Substitutions in a nanobody against a YfcL family protein

The target is a YfcL family protein from Oceanospirillum, possibly a single domain of it: MDSFIERADKLSHILREMEKSAAEDELFALGYLIPQLTLVAEYVEPQPHFDQCFTDWLEQVFADDKLSINDQKQIMTLWQSAIEKAGQ

The starting nanobody, numbered sequentially rather than by an antibody scheme, is: QVQLQESGGGLVAAGGSLRLSCAASGNLSNFYEVGWYRQAPGKERELVASIFINGFTIYADSVKGRFTISRDNAKNTVYLAMASLKPEDTAVYYCAAQDKGSYGSGVTSLETIDYWGQGTQVTVSS

The predicted pose of the binder on its target:
Amino acid sequence: MDSFIERADKLSHILREMEKSAAEDELFALGYLIPQLTLVAEYVEPQPHFDQCFTDWLEQVFADDKLSINDQKQIMTLWQSAIEKAGQ
Amino acid sequence: QVQLQESGGGLVAAGGSLRLSCAASGNLSNFYEVGWYRQAPGKERELVASIFINGFTIYADSVKGRFTISRDNAKNTVYLAMASLKPEDTAVYYCAAQDKGSYGSGVTSLETIDYWGQGTQVTVSS
């Protein structure tokens, strides 16, 4: 009913709205998040909890890309902010 | 406003363990994340580990597998358990928190830390 895809679309919209008003130091994190969210929405089999699924995806991608801790912090902070904007 | 108080630092032999505590005067749910930073003499302050409101944790490569960040929301306290300590871990350790702010307000910078503790010294002898 409340679908994986509906949550993904909502969060994608929010991230793209955040991008329109982004400060310069937010551009890297948004440019990382938006494509990753698109990949998860399109190619990952739907699950009951999109937010946790995407958080787990980010953990894997952070490791694969060998991101610095500062980059991980920036990305996760923006992700948490998007979740807050989207509501429950 | 919010005060952060570190404790648990001290002198320890290489290979030893310590647990740092960061007690917040406010509710931990008010922060997107709480992190531990460290600064050795002559070096820049660096992020060591963070725990986010959803429980996600991140670690610097230099401490991964040896340090564990955790929190106790009932006590408004964040912990850094440090094991297999090395002389290179010698530093002043600072607790830091980034406030959520009101939802929909501008966060002026992702790198902005709203609250810093006073620091606790960790010294690892060889």
């Amino acid at each position: 009913m409340d679908s994986f895809i509906e949550r993904a679309d909502k969060l994608s919209h929010i991230l793209r709205e955040m991008e329109k008003s982004a400060a310069e130091d937010e551009l890297f994190a948004l440019g990382y998040l938006i494509p990753q969210l698109t990949l998860v929405a399109e190619y990952v089999e739907p699950q009951p909890h999109f937010d946790q699924c995407f958080t787990d995806w980010l953990e894997q991608v952070f490791a694969d890309d060998k991101l610095s801790i500062n980059d991980q912090k920036q990305i996760m902070t923006l992700w948490q902010s998007a979740i807050e904007k989207a509501g429950q | 406003q919010v005060q952060l108080q570190e404790s648990g630092g001290g002198l320890v032999a290489a290979g030893g363990s310590l647990r740092l505590s960061c007690a917040a005067s406010g509710n931990l749910s008010n922060f997107y994340e709480v992190g531990w930073y460290r600064q050795a003499p002559g070096k820049e302050r660096e992020l060591v580990a963070s725990i986010f409101i959803n429980g996600f944790t991140i670690y610097a490569d230099s401490v991964k597998g040896r340090f564990t960040i955790s929190r106790d929301n009932a006590k408004n306290t964040v912990y850094l358990a440090m094991a297999s300590l090395k002389p290179e871990d010698t530093a002043v350790y600072y607790c830091a928190a980034q406030d959520k702010g009101s939802y929909g307000s501008g966060v002026t910078s992702l790198e902005t830390i709203d609250y810093w503790g006073q620091g606790t010294q960790v010294t690892v002898s060889s």

All structures and binding outcomes here are computed predictions, and none comes from an experiment.

Variant 1. The first substitution is glycine 104 to serine, in the binder's CDR3, where the glycine only grazes target Lys85. Predicted binding is improved. Ser104 makes no lasting contact with the target, although binder Glu111 now rests against target Gln74. Serine allows fewer backbone conformations than glycine, so it may steady the loop. This design becomes the template, the best so far, on which the next variant is built and against which it is judged.

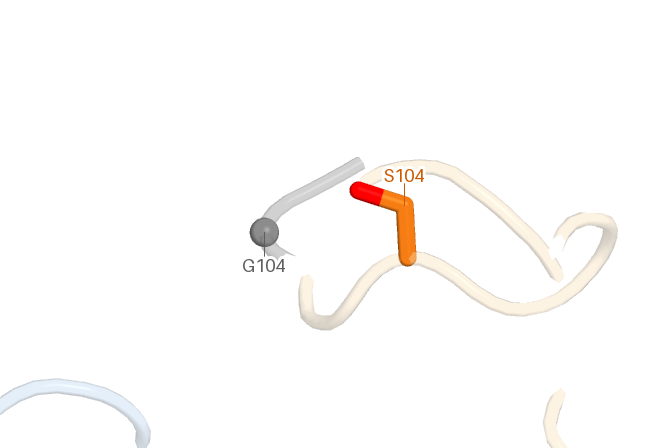
Glycine 104 to serine, with the old binder overlaid on the new pose and no target residue near enough to draw; in close-ups the old side chain is gray, the new one orange and target residues blue. Only one of the repeated predictions is pictured each time, with dashes for its possible hydrogen bonds; the discussion ignores those that don't recur across predictions.

Variant 2. Isoleucine 113 to tryptophan replaces a CDR3 residue that lies just within reach of target Lys73. The result is a large predicted loss. Trp113 makes no more of Lys73 than isoleucine does, while binder Glu33 stops packing against that lysine and framework Leu47 loses both it and target Ile69. The bulky indole probably crowds this part of the interface. Ile113 stays.

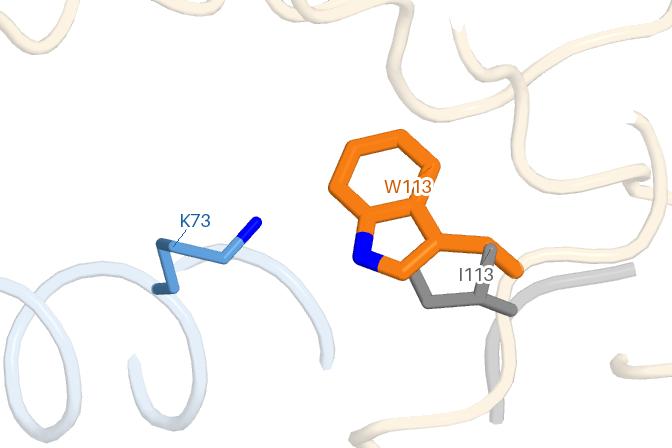
Isoleucine 113 to tryptophan, beside target Lys73.

Variant 3. Two CDR2 substitutions come together, phenylalanine 52 to glutamate and asparagine 54 to leucine. Phe52 lies against Lys73, Met76 and Thr77 on a target helix, and Asn54 touches and hydrogen-bonds to target Gln80. The pair is expected to hurt badly, and the complex cannot be modelled reliably. Putting a charge in place of a well-packed ring could be costly, as could removing a hydrogen-bonding amide, but the effects cannot be separated here. Neither is kept.

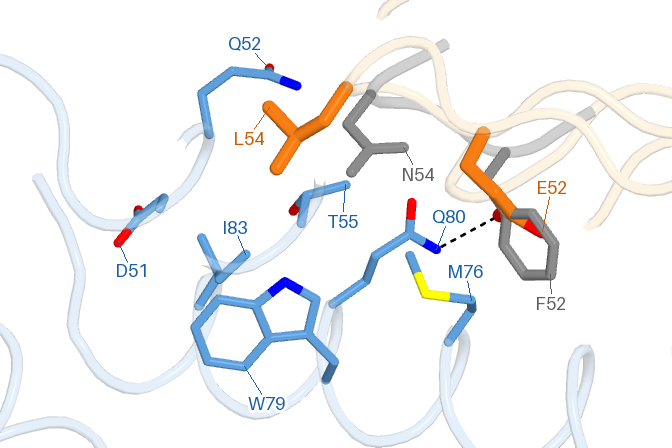
Phenylalanine 52 to glutamate and asparagine 54 to leucine, with target residues including Thr55, Met76, Trp79 and Gln80.

Variant 4. In CDR3, tyrosine 103 to tryptophan is paired with serine 105 to proline. Tyr103 sits against target Glu26 and Ser81 and hydrogen-bonds to the glutamate, while Ser105 has no persistent partner. Predicted binding is essentially unchanged. Trp103 preserves the tyrosine's contacts and reaches target Met18 and Leu78, and Pro105 also meets Met18. However, binder Leu110 loses its packing and backbone hydrogen bond with target Asp25, and binder Tyr32 leaves target Glu84. The added hydrophobic contact may simply offset these losses. The template stands.

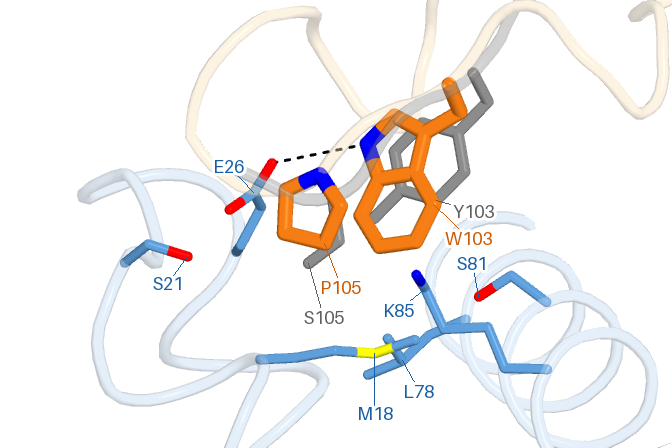
Tyrosine 103 to tryptophan and serine 105 to proline, with target residues including Met18, Glu26, Leu78 and Ser81.

Variant 5. Isoleucine 53 to glycine removes a CDR2 side chain that rests on target Gln80. The variant comes out about level with the template in the prediction. Gly53 has no stable contact with the target, which suggests that packing from this position onto the polar glutamine contributes little. With nothing gained, Ile53 is retained.

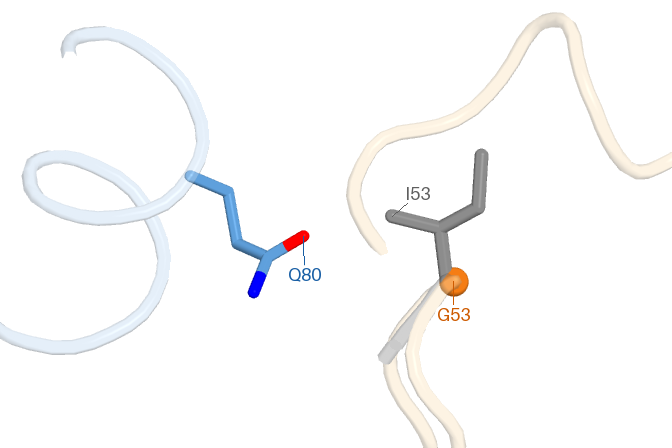
Isoleucine 53 to glycine, beside target Gln80.

Variant 6. Phenylalanine 52 to asparagine changes only the CDR2 ring that covers target Lys73, Met76 and Thr77. Predicted binding is sharply reduced, and no trustworthy binding arrangement emerges. A small polar amide is probably a poor cover for the methionine and the carbon chain of the lysine. Losing Phe52 is thus enough for a large predicted loss without any change at binder position 54. The substitution is dropped.

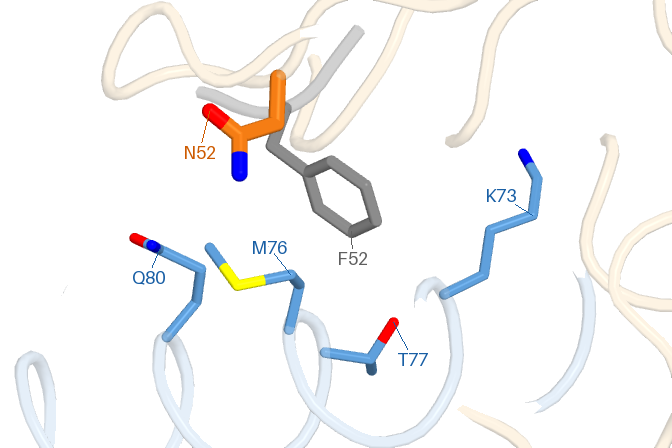
Phenylalanine 52 to asparagine, with target Lys73, Met76, Thr77 and Gln80.

Variant 7. Serine 105 to glycine alters a CDR3 residue with no regular target contact. This is expected to hurt. Gly105 has no partner either, and binder Leu110 no longer packs against target Asp25. A looser loop is a plausible cause, consistent with the tolerance of rigid proline here in variant 4. Ser105 remains.

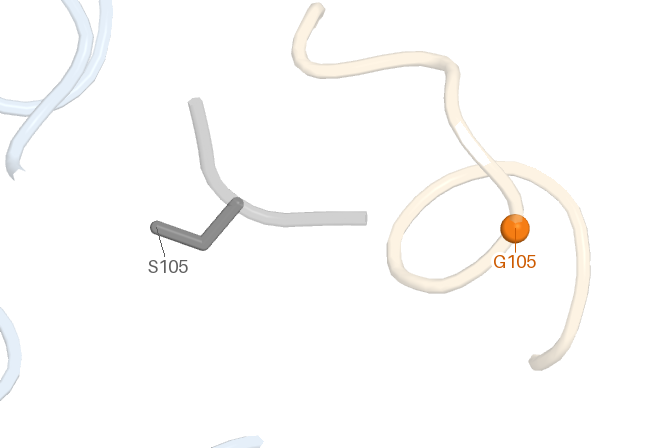
Serine 105 to glycine, with the old binder overlaid on the new pose and no target residue close enough to show.

Variant 8. Isoleucine 113 to leucine rearranges the branching of the CDR3 side chain that skims target Lys73. The prediction shows no appreciable change. Leu113 makes no sustained target contact. Framework Tyr37 gains a hydrogen bond to Lys73, while binder Ser109 and Leu110 lose theirs to target Asp25. An aliphatic residue of the same size seems to fit about equally well, and the template is left as it is.

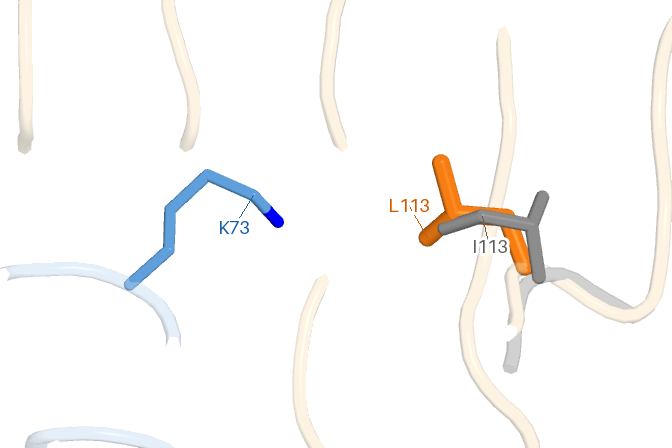
Isoleucine 113 to leucine, beside target Lys73.

Variant 9. Isoleucine 113 to tyrosine puts a phenol at the same site, in place of the faint contact with target Lys73. The variant comes out behind in the prediction. Both Tyr113 and binder Tyr37 hydrogen-bond to Lys73, but binder Glu33 loses its packing on the lysine, Leu47 leaves target Ile69 and Tyr32 leaves target Glu84. As with tryptophan, a ring here appears to disturb its neighbours, and new hydrogen bonds do not make up for it. Isoleucine is kept.

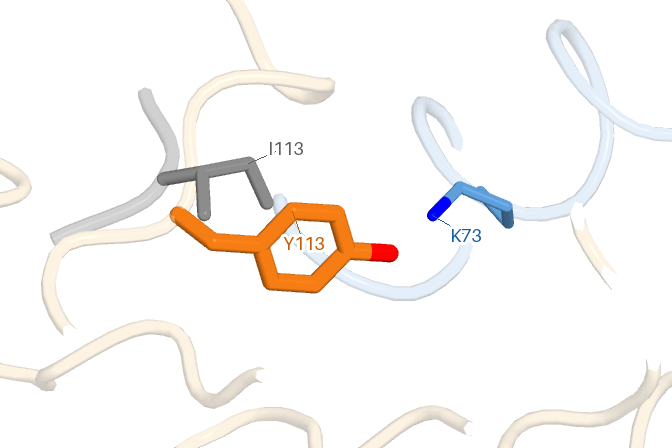
Isoleucine 113 to tyrosine, next to target Lys73.

Variant 10. Phenylalanine 56 to histidine, in CDR2, is combined with tyrosine 103 to histidine, in CDR3. Phe56 spans target Thr55, Glu59, Phe62 and Met76, and Tyr103 touches target Ser81 and hydrogen-bonds to Glu26. Together they give a large predicted loss. His56 holds only Glu59 and Met76, and His103 has no dependable contact. The smaller, more polar rings seem to fill both sites poorly, though the share of each is unknown. Both are discarded.

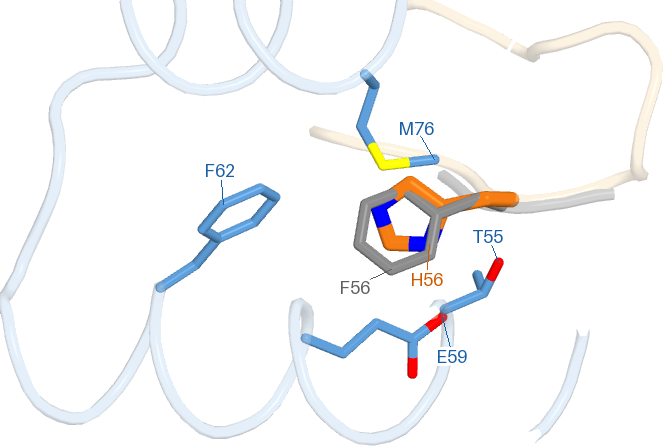
Phenylalanine 56 to histidine, with target Thr55, Glu59, Phe62 and Met76.

Variant 11. Glycine 106 to histidine adds a side chain at a CDR3 position with no consistent target contact. Predicted binding is greatly reduced. His106 merely brushes target Asp25, and binder Ser109 loses its hydrogen bond to that aspartate. Further away, binder Tyr32 leaves target Glu84 and Leu47 leaves target Lys73. The loop may need glycine's small size or its unusual backbone angles here. Gly106 stays.

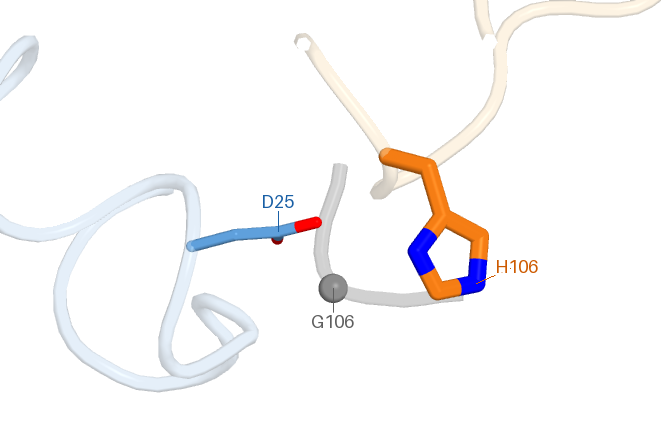
Glycine 106 to histidine near target Asp25, with the old binder overlaid on the new pose.

Variant 12. Asparagine 54 to histidine accompanies serine 105 to arginine. In CDR2, Asn54 hydrogen-bonds to and lies against target Gln80, whereas Ser105 in CDR3 has no settled contact. The combination falls far behind in the prediction. Its placement on the target is too uncertain for contacts to explain the result, and either of the larger side chains could be responsible. Neither is carried forward.

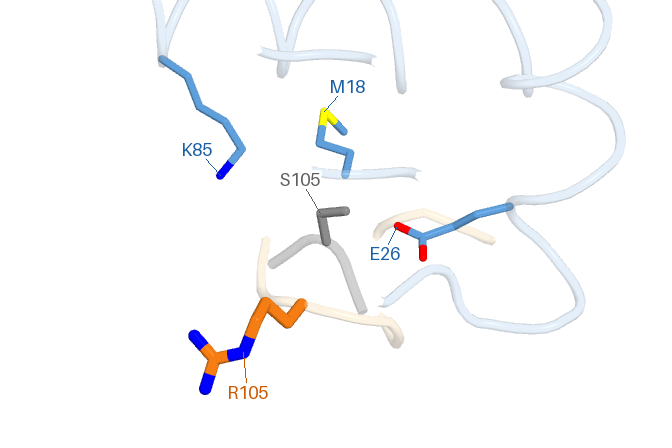
Serine 105 to arginine, with the variant overlaid on the earlier design's pose and target Met18, Glu26 and Lys85 shown.

Variant 13. Phenylalanine 52 to leucine offers an aliphatic replacement for the ring on target Lys73, Met76 and Thr77. It is expected to hurt severely. Leu52 reaches only Met76, and binder Leu47, Phe56 and Tyr32 lose target Lys73, Thr55 and Glu84, respectively. Hydrophobicity alone appears insufficient, probably because the site needs the reach and flat face of the ring. The template keeps Phe52.

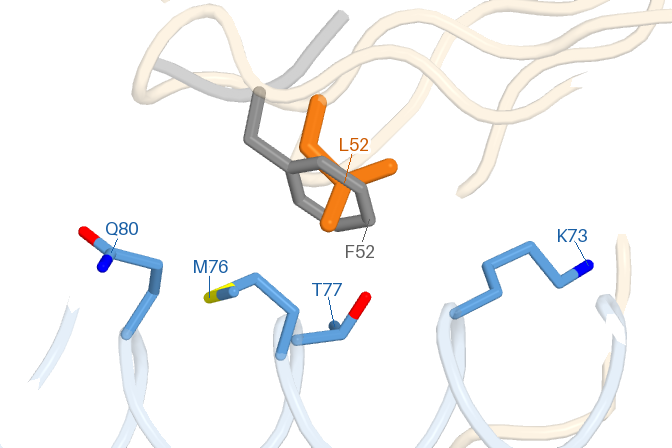
Phenylalanine 52 to leucine, with target Lys73, Met76, Thr77 and Gln80.

Variant 14. Phenylalanine 56 to leucine and tyrosine 59 to lysine both fall in CDR2. Phe56 contacts target Thr55, Glu59, Phe62 and Met76, while Tyr59 is at the fringe of target Ile69. Predicted binding is about the same. Leu56 retains the ring's partners except Phe62, and Lys59 remains marginal. Binder Asn54 gains a hydrogen bond to target Thr55, while Phe52 slips off target Lys73 and Tyr32 off target Ser81 and Glu84. Position 56 seems less dependent on a ring than position 52, at least alongside Lys59. The pair is not adopted.

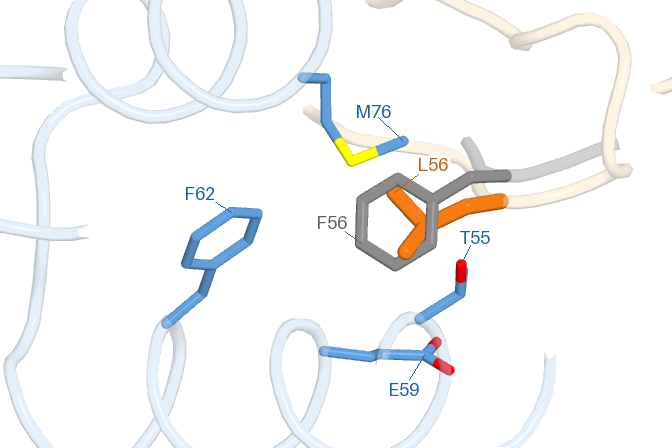
Phenylalanine 56 to leucine, with target Thr55, Glu59, Phe62 and Met76.

Variant 15. Phenylalanine 52 to methionine places a long, flexible side chain where the ring meets target Lys73, Met76 and Thr77. This brings a predicted loss, though a smaller one than with leucine. Met52 keeps Met76 and Thr77 but misses Lys73. Its length may let it cover more of the helix than leucine can, without matching the ring. Phe52 is retained.

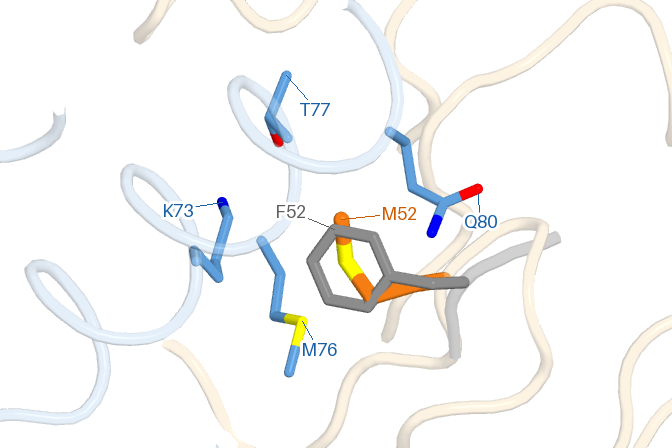
Phenylalanine 52 to methionine, with target Lys73, Met76, Thr77 and Gln80.

Variant 16. Phenylalanine 52 to histidine comes with phenylalanine 56 to isoleucine. Both CDR2 rings touch target Met76, with Phe52 extending to target Lys73 and Thr77, and Phe56 to target Thr55, Glu59 and Phe62. Predicted binding drops steeply, leaving no credible model of the complex. The result fits the sensitivity of position 52, but Ile56 may also contribute. The template is unaltered.

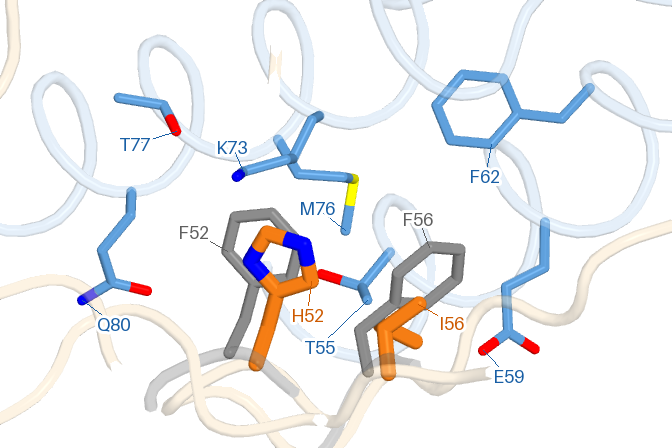
Phenylalanine 52 to histidine and phenylalanine 56 to isoleucine, with target residues including Phe62, Lys73, Met76 and Thr77.

Variant 17. Isoleucine 58 to alanine, in CDR2, is joined by lysine 100 to leucine, in CDR3. Ile58 lies against target Ile69, Gln72 and Lys73, and Lys100 forms a salt bridge with target Glu84. The variant comes out ahead in the prediction. Ala58 still touches Ile69 and Gln72, and Leu100 settles against target Gln80 and Ser81. Binder Phe56 picks up target Gln72, and Ser104 hydrogen-bonds to target Ser81 and, through a backbone bond, Lys85. The Glu84 salt bridge is gone, as is the one between binder Glu33 and target Lys73. A better overall fit may outweigh these charge pairs, but neither substitution can be credited alone. Both enter the template.

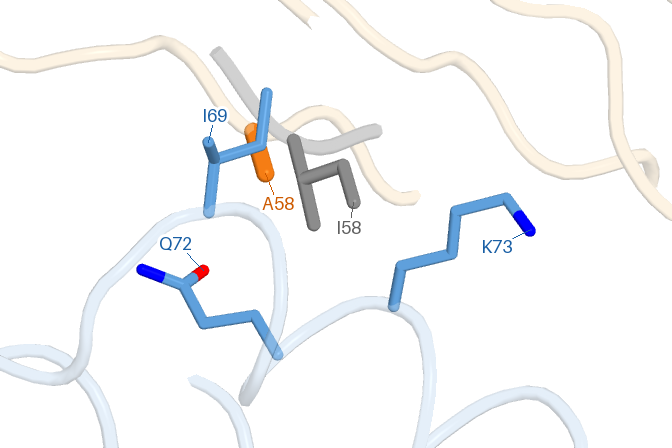
Isoleucine 58 to alanine, with target Ile69, Gln72 and Lys73.

Variant 18. Tyrosine 32 to arginine changes a CDR1 residue that, in the current template, rests only on target Gln80. The outcome is a predicted gain. Arg32 lies along target Thr77 and Gln80 and forms a salt bridge with Glu84. Binder Glu33 regains its salt bridge with target Lys73, and Tyr37 hydrogen-bonds to the same lysine, although Ser104 loses its hydrogen bonds to target Ser81 and Lys85. Arginine probably suits this site because its long chain packs on the helix while its charge reaches the glutamate that Lys100 formerly paired with. The substitution is kept.

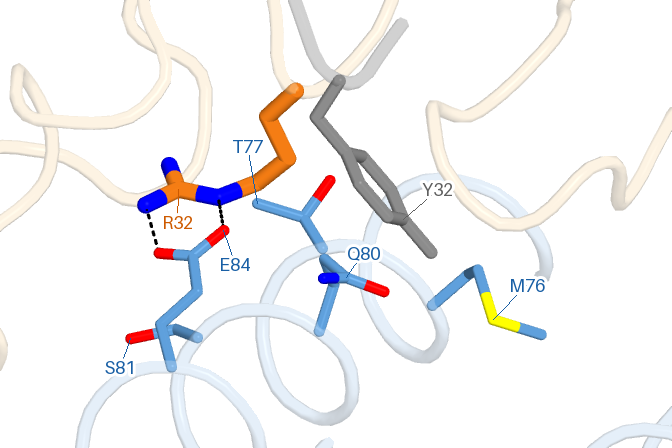
Tyrosine 32 to arginine, with target Met76, Thr77, Gln80, Ser81 and Glu84.

The best design overall is variant 18, which carries Arg32, Ala58, Leu100 and Ser104. It is far ahead of the starting nanobody in predicted binding, and its interface is modelled with confidence. Its sequence is: QVQLQESGGGLVAAGGSLRLSCAASGNLSNFREVGWYRQAPGKERELVASIFINGFTAYADSVKGRFTISRDNAKNTVYLAMASLKPEDTAVYYCAAQDLGSYSSGVTSLETIDYWGQGTQVTVSS

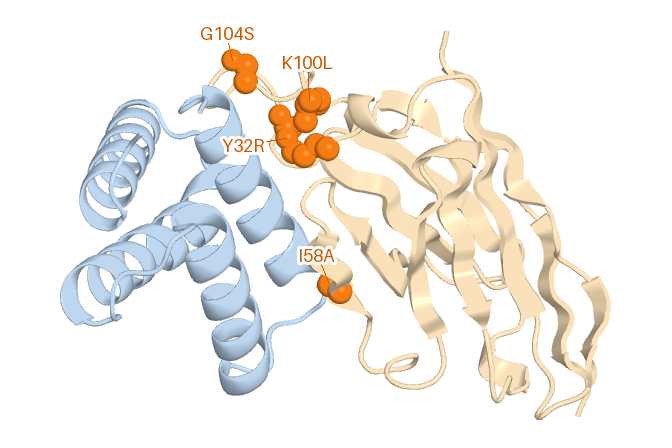
The whole final complex, with the target in pale blue, the binder in pale orange and the side chains that differ from the start as orange spheres.

The predictions favor a binder that covers the target helix from Ile69 to Glu84 with hydrophobic side chains flanked by complementary charges. The clearest preference is for phenylalanine at binder position 52, across target Lys73, Met76 and Thr77. A hydrophobic residue at 56 covers Met76 from the side near target Glu59 and Phe62, while binder Leu47 and Ala58 meet target Ile69. Target Lys73 is paired with binder Glu33 and Tyr37, and target Glu84 with binder Arg32. Leucine at 100 is favored in combination with alanine at 58, whereas the side chain at 53 appears dispensable.

In CDR3, the predictions favor a large hydrogen-bonding aromatic residue at 103 against target Glu26, serine over glycine at 104 and 105, and glycine at 106. The modelled loop is anchored by binder Ser109 and the Leu110 backbone on target Asp25, the Leu110 side chain on target Glu26, Gln74, Thr77 and Leu78, and binder Glu111 on Gln74. The predictions argue against replacing Phe52, against histidine at 106 or at 56 and 103 together, and against bulky rings at 113, where isoleucine or leucine fits better.